User: What surface of this tetrapod sulfotransferase does my 63-residue minibinder cover?

Target: MPSLDGFLYVARNAKDCMVFYYHFFRMSQVLPEPGTWDEYFENFINGKVSWGSWFDHVKGWWEIRDKYQILFLFYEDMKRDPKHEIQKVMQFMGKNLDEDVVDKIVQETSFEKMKENPMTNCSTVPKSILDQSMSPSMRKGTVGDWKKHFTVAQNERFDEIYKQKMGRTSLNFCMEL

Starting binder: MKITLKFENYTITVPDDDDMSDEEFEELAKEAYANLDPDSALEALRMVLIQYLIFKEDREKNQ

Folding the sequences together gives this model.
């Protein structure tokens, strides 16, 4: 058997990523301030943000997904049907657990259970890294939150740029649930 | 199989067949919240927990 190192690659749609990164940059004590939303919007499209181009990163992993031991997962699918995605992870790991055990894992990893767990709910993270007083409440992960931030003009411009950068791939993201 | 989780630009490696201690998980959580927005950090930790629980249940099934 060849080396069996494997990757679980999880990607989130570009619009939600843009919004979440913006807020994260503003909360962070160690990362550069992102500027205004309008300035940040243009910087994100051009890949001039701290983590580089979302477009290049996601396309790179997508292009090699069949060449290496990679399970490519969509954040939105994990939200829509967590049991199905857990089953995909289980099979990728070479494991075969009974349905009732899978159901137990789904329940134990639910948002409600993780919100109540100090080990997963960010209560142990030093304030020097994450200042919870600026955004103190853990909230349920969402898809489609970008709609609260994009203007109509920005959405039209983003869709044009997205088509230019992503239109030659088979990669499809869900922008809302 | 040794599995590395890539959540956007963040990387976590979950050791094979090892029981993860509370201290190890806490360190992963600190790293996740340092490198991801809080919603994504929670989801990355959920994926780690999923992998851990799959290992644990498989280990117990075979004992």
């Amino acid at each position: 058997m060849p080396s069996l190192d494997g990757f679980l690659y999880v990607a989130r749609n570009a619009k939600d990523c843009m919004v979440f990164y913006y807020h994260f940059f503003r909360m962070s004590q160690v990362l550069p301030e992102p500027g205004t939303w309008d300035e940040y919007f243009e910087n994100f499209i051009n890949g001039k943000v701290s983590w580089g181009s979302w477009f290049d990163h996601v396309k790179g992993w997508w292009e090699i997904r069949d060449k290496y031991q990679i399970l490519f997962l969509f954040y939105e699918d994990m939200k829509r049907d967590p049991k199905h995605e857990i089953q995909k992870v289980m099979q990728f790991m070479g494991k075969n657990l009974d349905e009732d055990v899978v159901d137990k894992i789904v329940q134990e990893t639910s948002f409600e259970k993780m919100k109540e767990n100090p080990m997963t709910n960010c209560s142990t993270v030093p304030k020097s890294i994450l200042d919870q007083s600026m955004s103190p409440s853990m909230r349920k992960g969402t898809v489609g939150d970008w709609k609260k931030h994009f203007t109509v003009a920005q959405n039209e411009r983003f869709d044009e740029i997205y088509k230019q950068k992503m239109g030659r791939t088979s990669l499809n993201f869900c922008m809302e649930l | 199989m040794k599995i590395t989780l890539k959540f956007e630009n963040y990387t976590i490696t979950v050791p094979d067949d090892d029981d993860m201690s509370d201290e190890e998980f806490e360190e992963l959580a600190k790293e996740a919240y340092a490198n991801l927005d809080p919603d994504s950090a929670l989801e990355a930790l959920r994926m780690v927990l999923i992998q851990y629980l799959i290992f644990k249940e498989d280990r117990e099934k075979n004992q």

Expert: It covers a strand edge and the neighboring helices. The binder's first strand pairs with target Gly6, Leu8 and Val10, its second helix lies across a largely hydrophobic surface including Met78, Ile86 and Met93, and its first helix meets the target loop around Thr120. All structures and outcomes here are computed, not measured.

User: What does K6Q/Q51M do?

Expert: It is predicted to stabilize the complex and becomes the baseline. Binder Gln6 keeps lysine's strand pairing and contacts with target Tyr9 and Trp61. Met51, like the glutamine, touches target Leu8 and Met93 and may suit these nonpolar neighbors better, but neither replacement is tested alone.

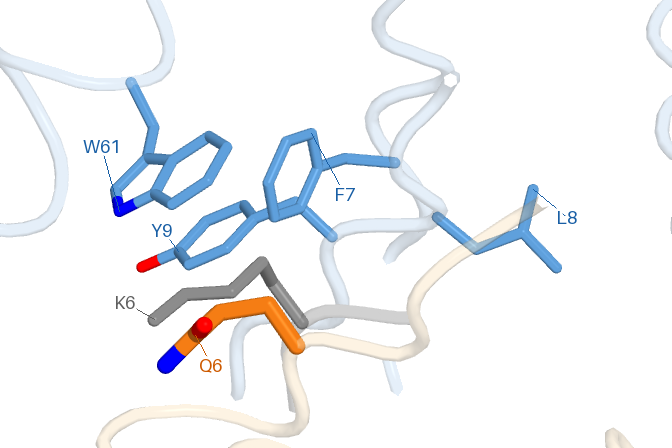
K6Q, with the old side chain gray, the new one orange, and target Phe7, Leu8, Tyr9 and Trp61 blue. In every panel, a dashed line is a polar contact in that particular model; the text goes by what most predictions agree on, which may be fewer bonds.

User: And P38S/R46F?

Expert: The ranking hardly moves, so the baseline stays. Binder Ser38 touches target Ser137 instead of Ser133, Met134 and Met138. Phe46 gives up arginine's hydrogen bond to the target Thr109 backbone but reaches Met78, perhaps an even trade.

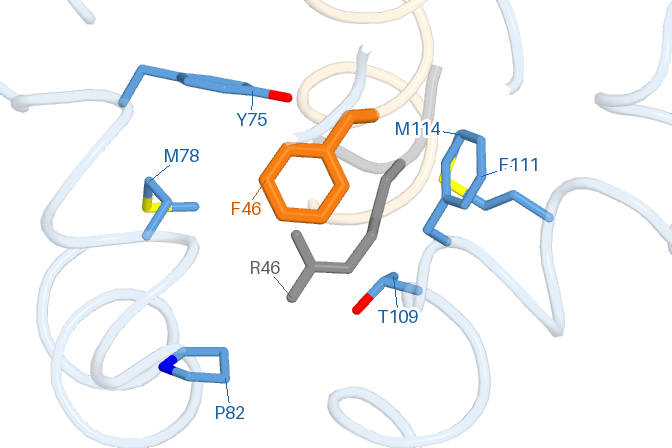
R46F beside target Met78, Thr109 and Met114.

User: What about F55W?

Expert: It ranks about the same and is not kept. The larger ring still rests on target Met93 but loses Lys95, finding no new partner.

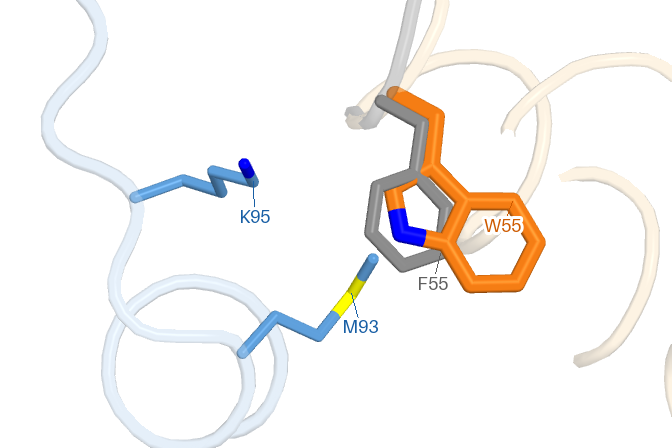
F55W with target Met93 and Lys95.

User: How does T4Q/I50V fare?

Expert: Predicted stability is essentially unchanged, so neither is kept. On the binder strand, Gln4 preserves the pairing and adds a hydrogen bond to target Asp5. In the second helix, the smaller Val50 still reaches target Ile86 and Thr109.

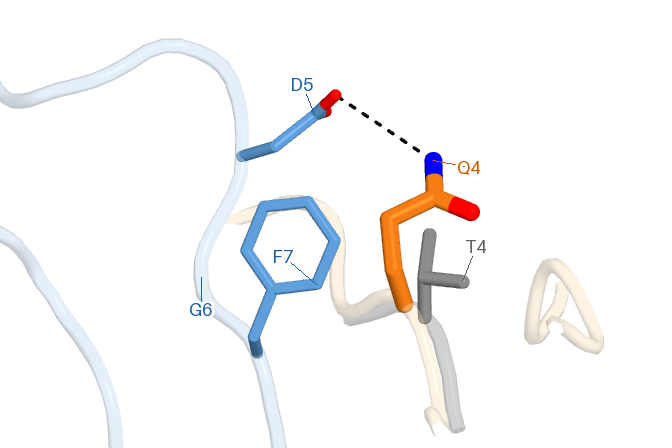
T4Q near target Asp5, Gly6 and Phe7.

User: What happens with Q6F/D39Y?

Expert: This candidate ranks level with the baseline, which stays. Binder Phe6 adds contact with target Phe7, while Tyr39, replacing a loosely engaged aspartate, meets target Phe20 and Met134 and hydrogen-bonds to Tyr75. Binder Glu8 loses its backbone bond to target Val10, possibly offsetting those gains.

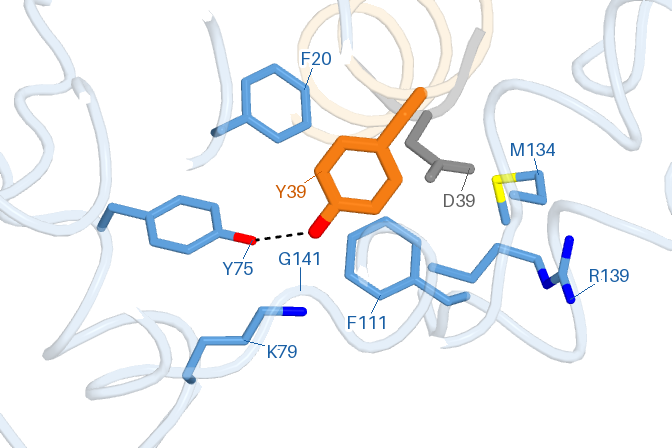
D39Y near target Phe20, Tyr75 and Met134, with the old binder overlaid on the new pose.

User: And D37P?

Expert: It is expected to be a stronger binder and becomes the baseline. In the loop before the binder's second helix, Asp37 forms a salt bridge with target Arg12 and touches Phe20 and Met138. Proline instead nestles against target Phe20, Tyr21 and Phe24. Its nonpolar ring probably suits this aromatic patch and may also stiffen the loop.

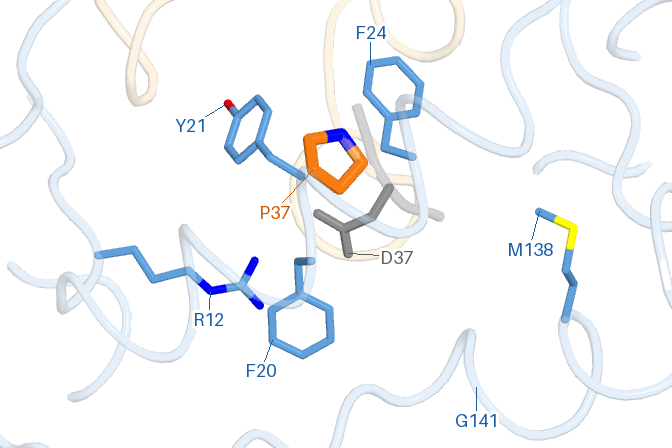
D37P among target Arg12, Phe20, Tyr21 and Phe24.

User: What does L5Y/N9S do?

Expert: It ranks lower and is dropped. Binder Tyr5 touches target Val10 as well as Leu8, while Ser9 still hydrogen-bonds to target Tyr21 but no longer packs against it. Strand crowding or looser loop packing could be responsible.

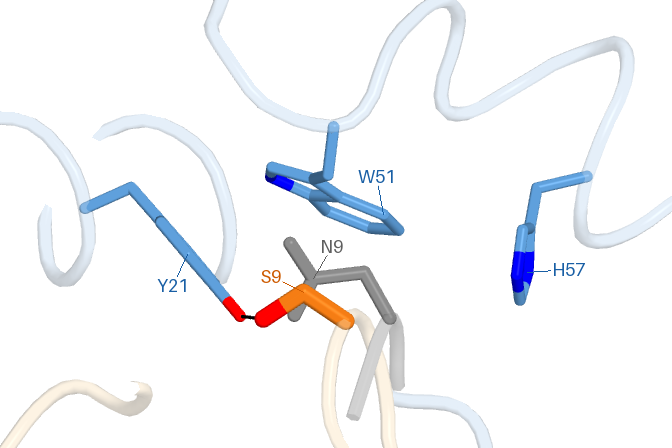
N9S with target Tyr21, Trp51 and His57.

User: How about F7R?

Expert: This replacement is predicted to destabilize the complex and is discarded. Binder Phe7 lies against target Val10 and Tyr75, whereas arginine turns toward Tyr21 and Trp51, and the strand loses its pairing between binder Thr4 and target Gly6. A charge seems poorly suited to the original hydrophobic site.

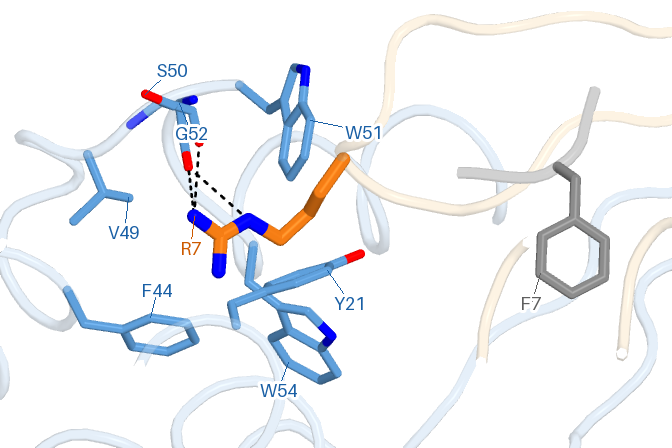
F7R near target Tyr21, Ser50, Trp51 and Gly52, with the old binder overlaid on the new pose.

User: And E8M/P38Y?

Expert: A weaker binder is expected, so the baseline holds. Met8 touches target Cys17 but sacrifices glutamate's salt bridge to Arg12 and hydrogen bond to Tyr21. Binder position 38 shifts from target Met27 to Cys122. Either replacement could account for the decline.

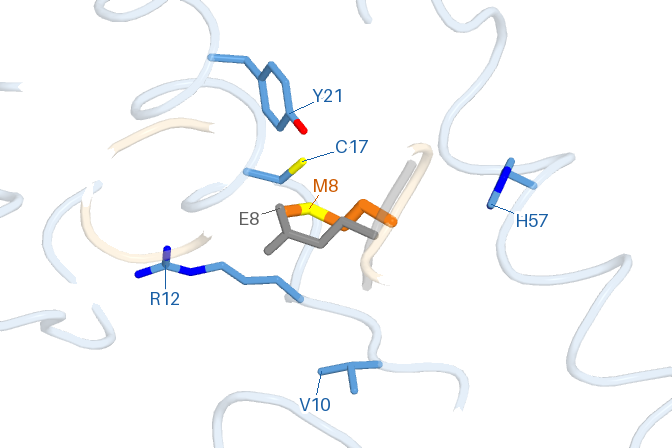
E8M beside target Arg12, Cys17 and Tyr21.

User: What does D16E change?

Expert: The ranking is much the same, and it is not kept. Neither acid in this binder loop makes lasting contact with the target.

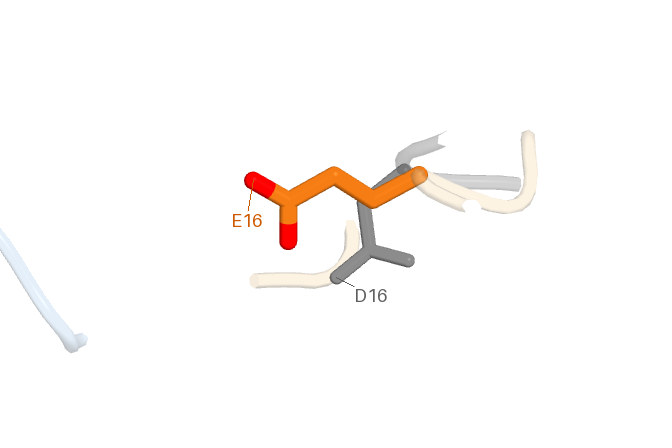
D16E, with no target residue close enough to draw.

User: What about L5D?

Expert: It ranks lower and is dropped. Binder Leu5 rests on target Leu8, but aspartate only grazes Trp51. The pose shifts, and binder Ile3 leaves target Phe92 and Met93, suggesting that a charge here unseats the strand.

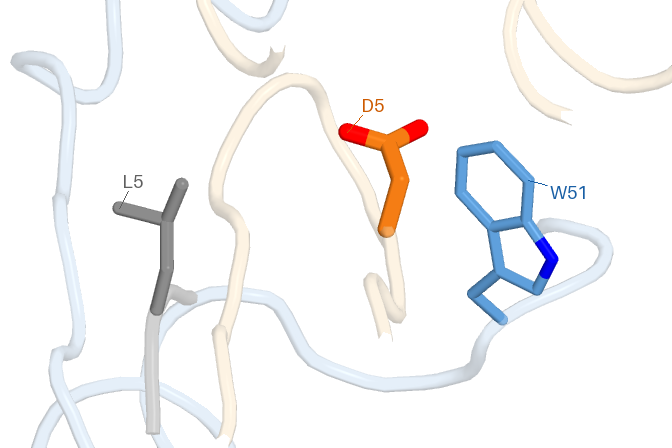
L5D near target Trp51, with the old binder overlaid on the new pose.

User: And E26R?

Expert: Predicted stability stays level, so it is not adopted. Arginine in the binder's first helix leans on target Met119, which glutamate only brushes, but the contact apparently adds little.

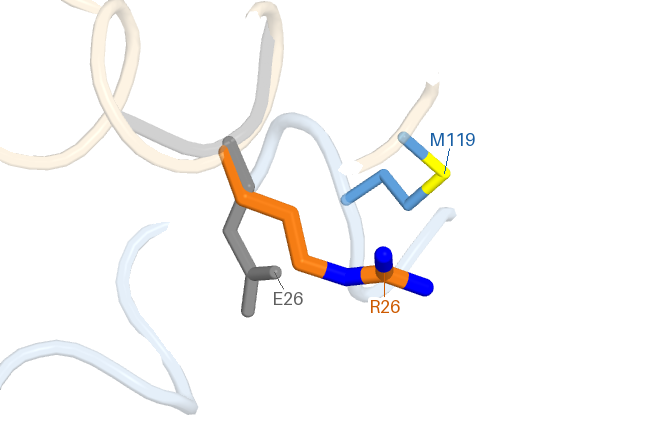
E26R beside target Met119.

User: How does E43M/L49K do?

Expert: It roughly ties with the baseline, which stays. Binder Met43 keeps target Tyr75 and Met78 and adds Lys79. Lys49 preserves leucine's contacts with target Thr109 and Met114, plausibly through its hydrocarbon stem.

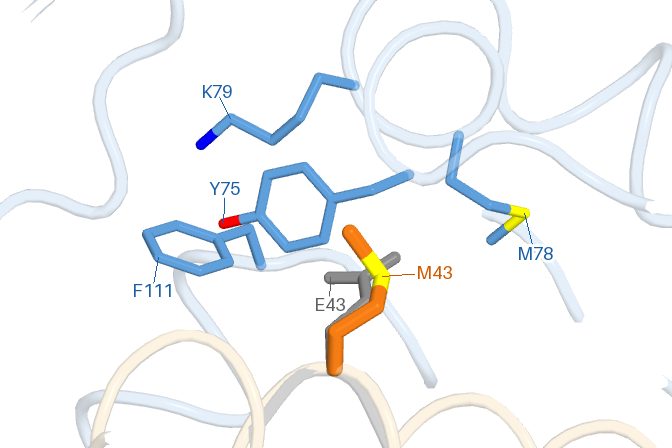
E43M with target Tyr75, Met78 and Lys79.

User: What about S40D?

Expert: Binding is expected to be similar, and it is not kept. Binder Asp40 turns serine's hydrogen bond with target Arg12 into a salt bridge, but binder Glu8 loses its own, so the arginine may simply change partners.

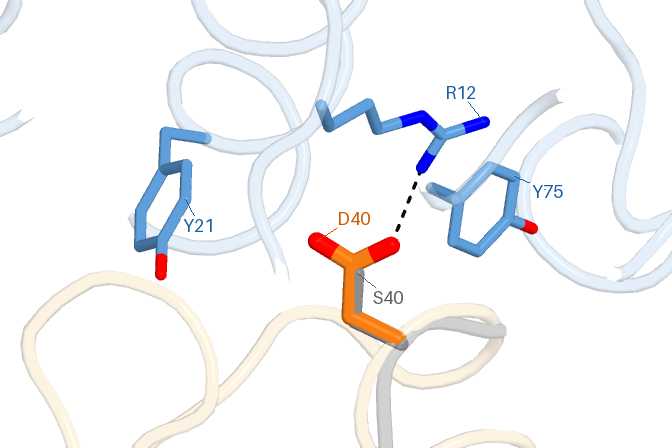
S40D near target Arg12, Tyr21 and Tyr75.

User: And F7M?

Expert: It ranks about the same, so phenylalanine stays. Unlike arginine, methionine maintains contact with target Val10 and Tyr75, suggesting that hydrophobic bulk matters more here than aromaticity.

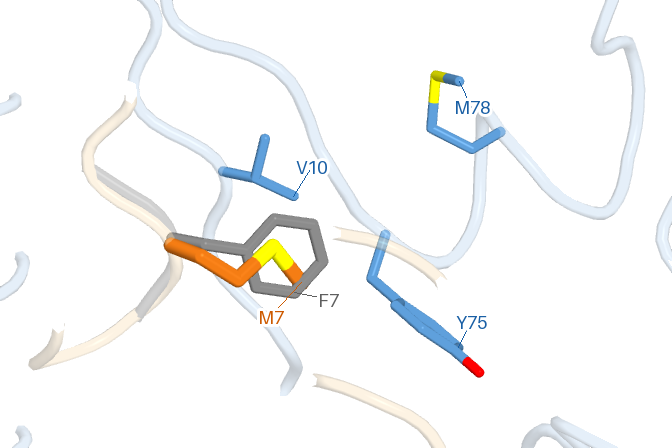
F7M against target Val10, Tyr75 and Met78.

User: What does E26R/E43M give?

Expert: There is no clear change in rank, and the baseline holds. Binder Arg26 again reaches target Met119, and binder Met43 reaches target Lys79, with no evident benefit from combining them.

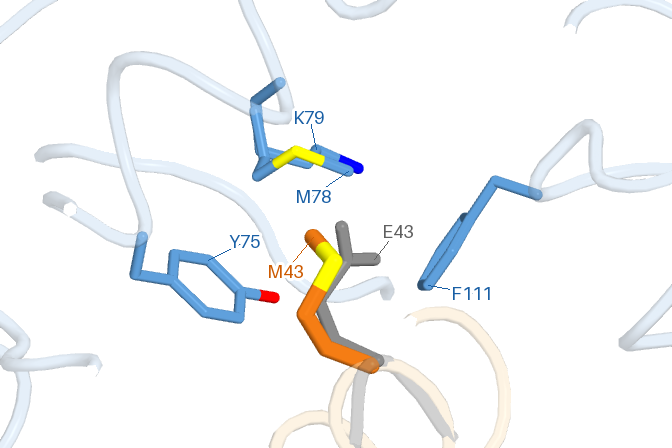
E43M among target Tyr75, Met78, Lys79 and Phe111.

User: How about Y33V/L49Q?

Expert: The complex is predicted to be about as stable, and neither is kept. Binder Val33 loses tyrosine's hydrogen bond to the target Thr120 backbone, touching just Val125 and Pro126. Gln49 only skims target Thr109 and Met114. The contacts do not readily explain this tolerance.

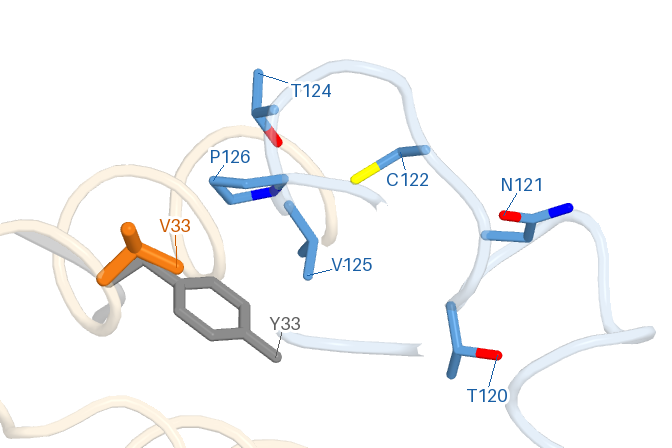
Y33V beside target Thr120, Cys122, Val125 and Pro126.

User: And P37L/I54Q?

Expert: This candidate ranks far lower and is discarded. No reliable pose emerges, so its contacts are unknown. In the baseline, Pro37 sits on the target's aromatic patch, and Ile54 against target Met90, Met93, Lys95 and Leu97. Losing loop rigidity, putting a polar amide among nonpolar residues, or both could be the cause.

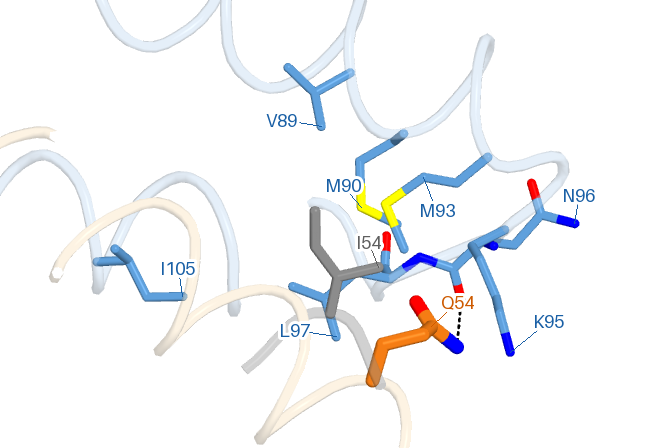
I54Q with target Met90, Met93, Lys95 and Leu97.

User: What does L42V/L49V do?

Expert: It ranks alongside the baseline and is not adopted. Binder Val42 loses target Thr120 but retains Phe111 and Met114, and Val49 still meets target Thr109 and Met114. Smaller hydrophobic side chains seem sufficient.

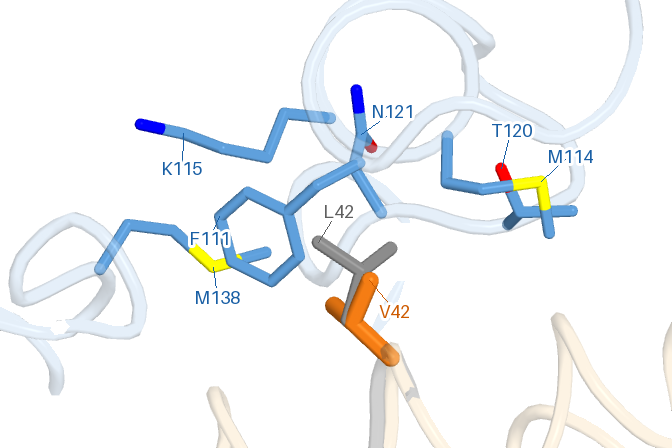
L42V near target Phe111, Met114 and Thr120.

User: Which design is best overall?

Expert: The one carrying K6Q/D37P/Q51M, which ranks higher than the start and has a confidently predicted interface.

Final binder: MKITLQFENYTITVPDDDDMSDEEFEELAKEAYANLPPDSALEALRMVLIMYLIFKEDREKNQ

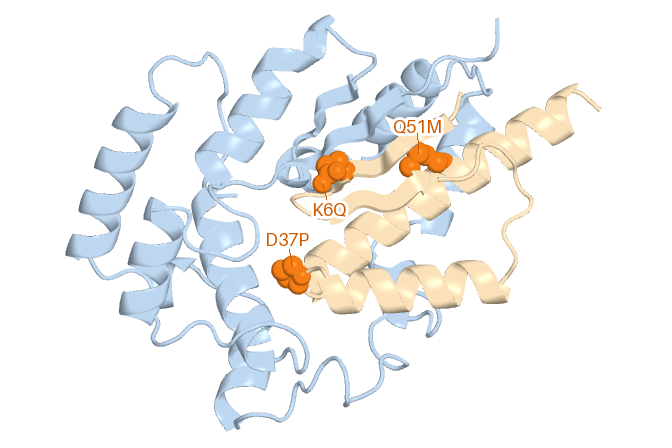
The final complex, with the target pale blue, the binder pale orange and the K6Q/D37P/Q51M side chains as orange spheres.

User: What does this target want from a binder?

Expert: The predictions favor a strand paired with target Gly6, Leu8 and Val10, carrying leucine at binder position 5 and a hydrophobe such as phenylalanine or methionine at 7. They favor proline at 37 against target Phe20, Tyr21 and Phe24. The best design also presents a nonpolar helix face, with binder Met47, Ile50, Met51 and Ile54, and polar Glu8 and Asn9 near target Tyr21, though none of these is tested in isolation.

They argue against aspartate at binder position 5 and arginine at 7, where charge appears to disturb strand pairing, and against L5Y/N9S, E8M/P38Y and especially P37L/I54Q. Extra contacts at binder positions 4, 26, 39, 40 and 43 bring no predicted gain in these candidates, so matching the strand edge and hydrophobic patches appears to matter more.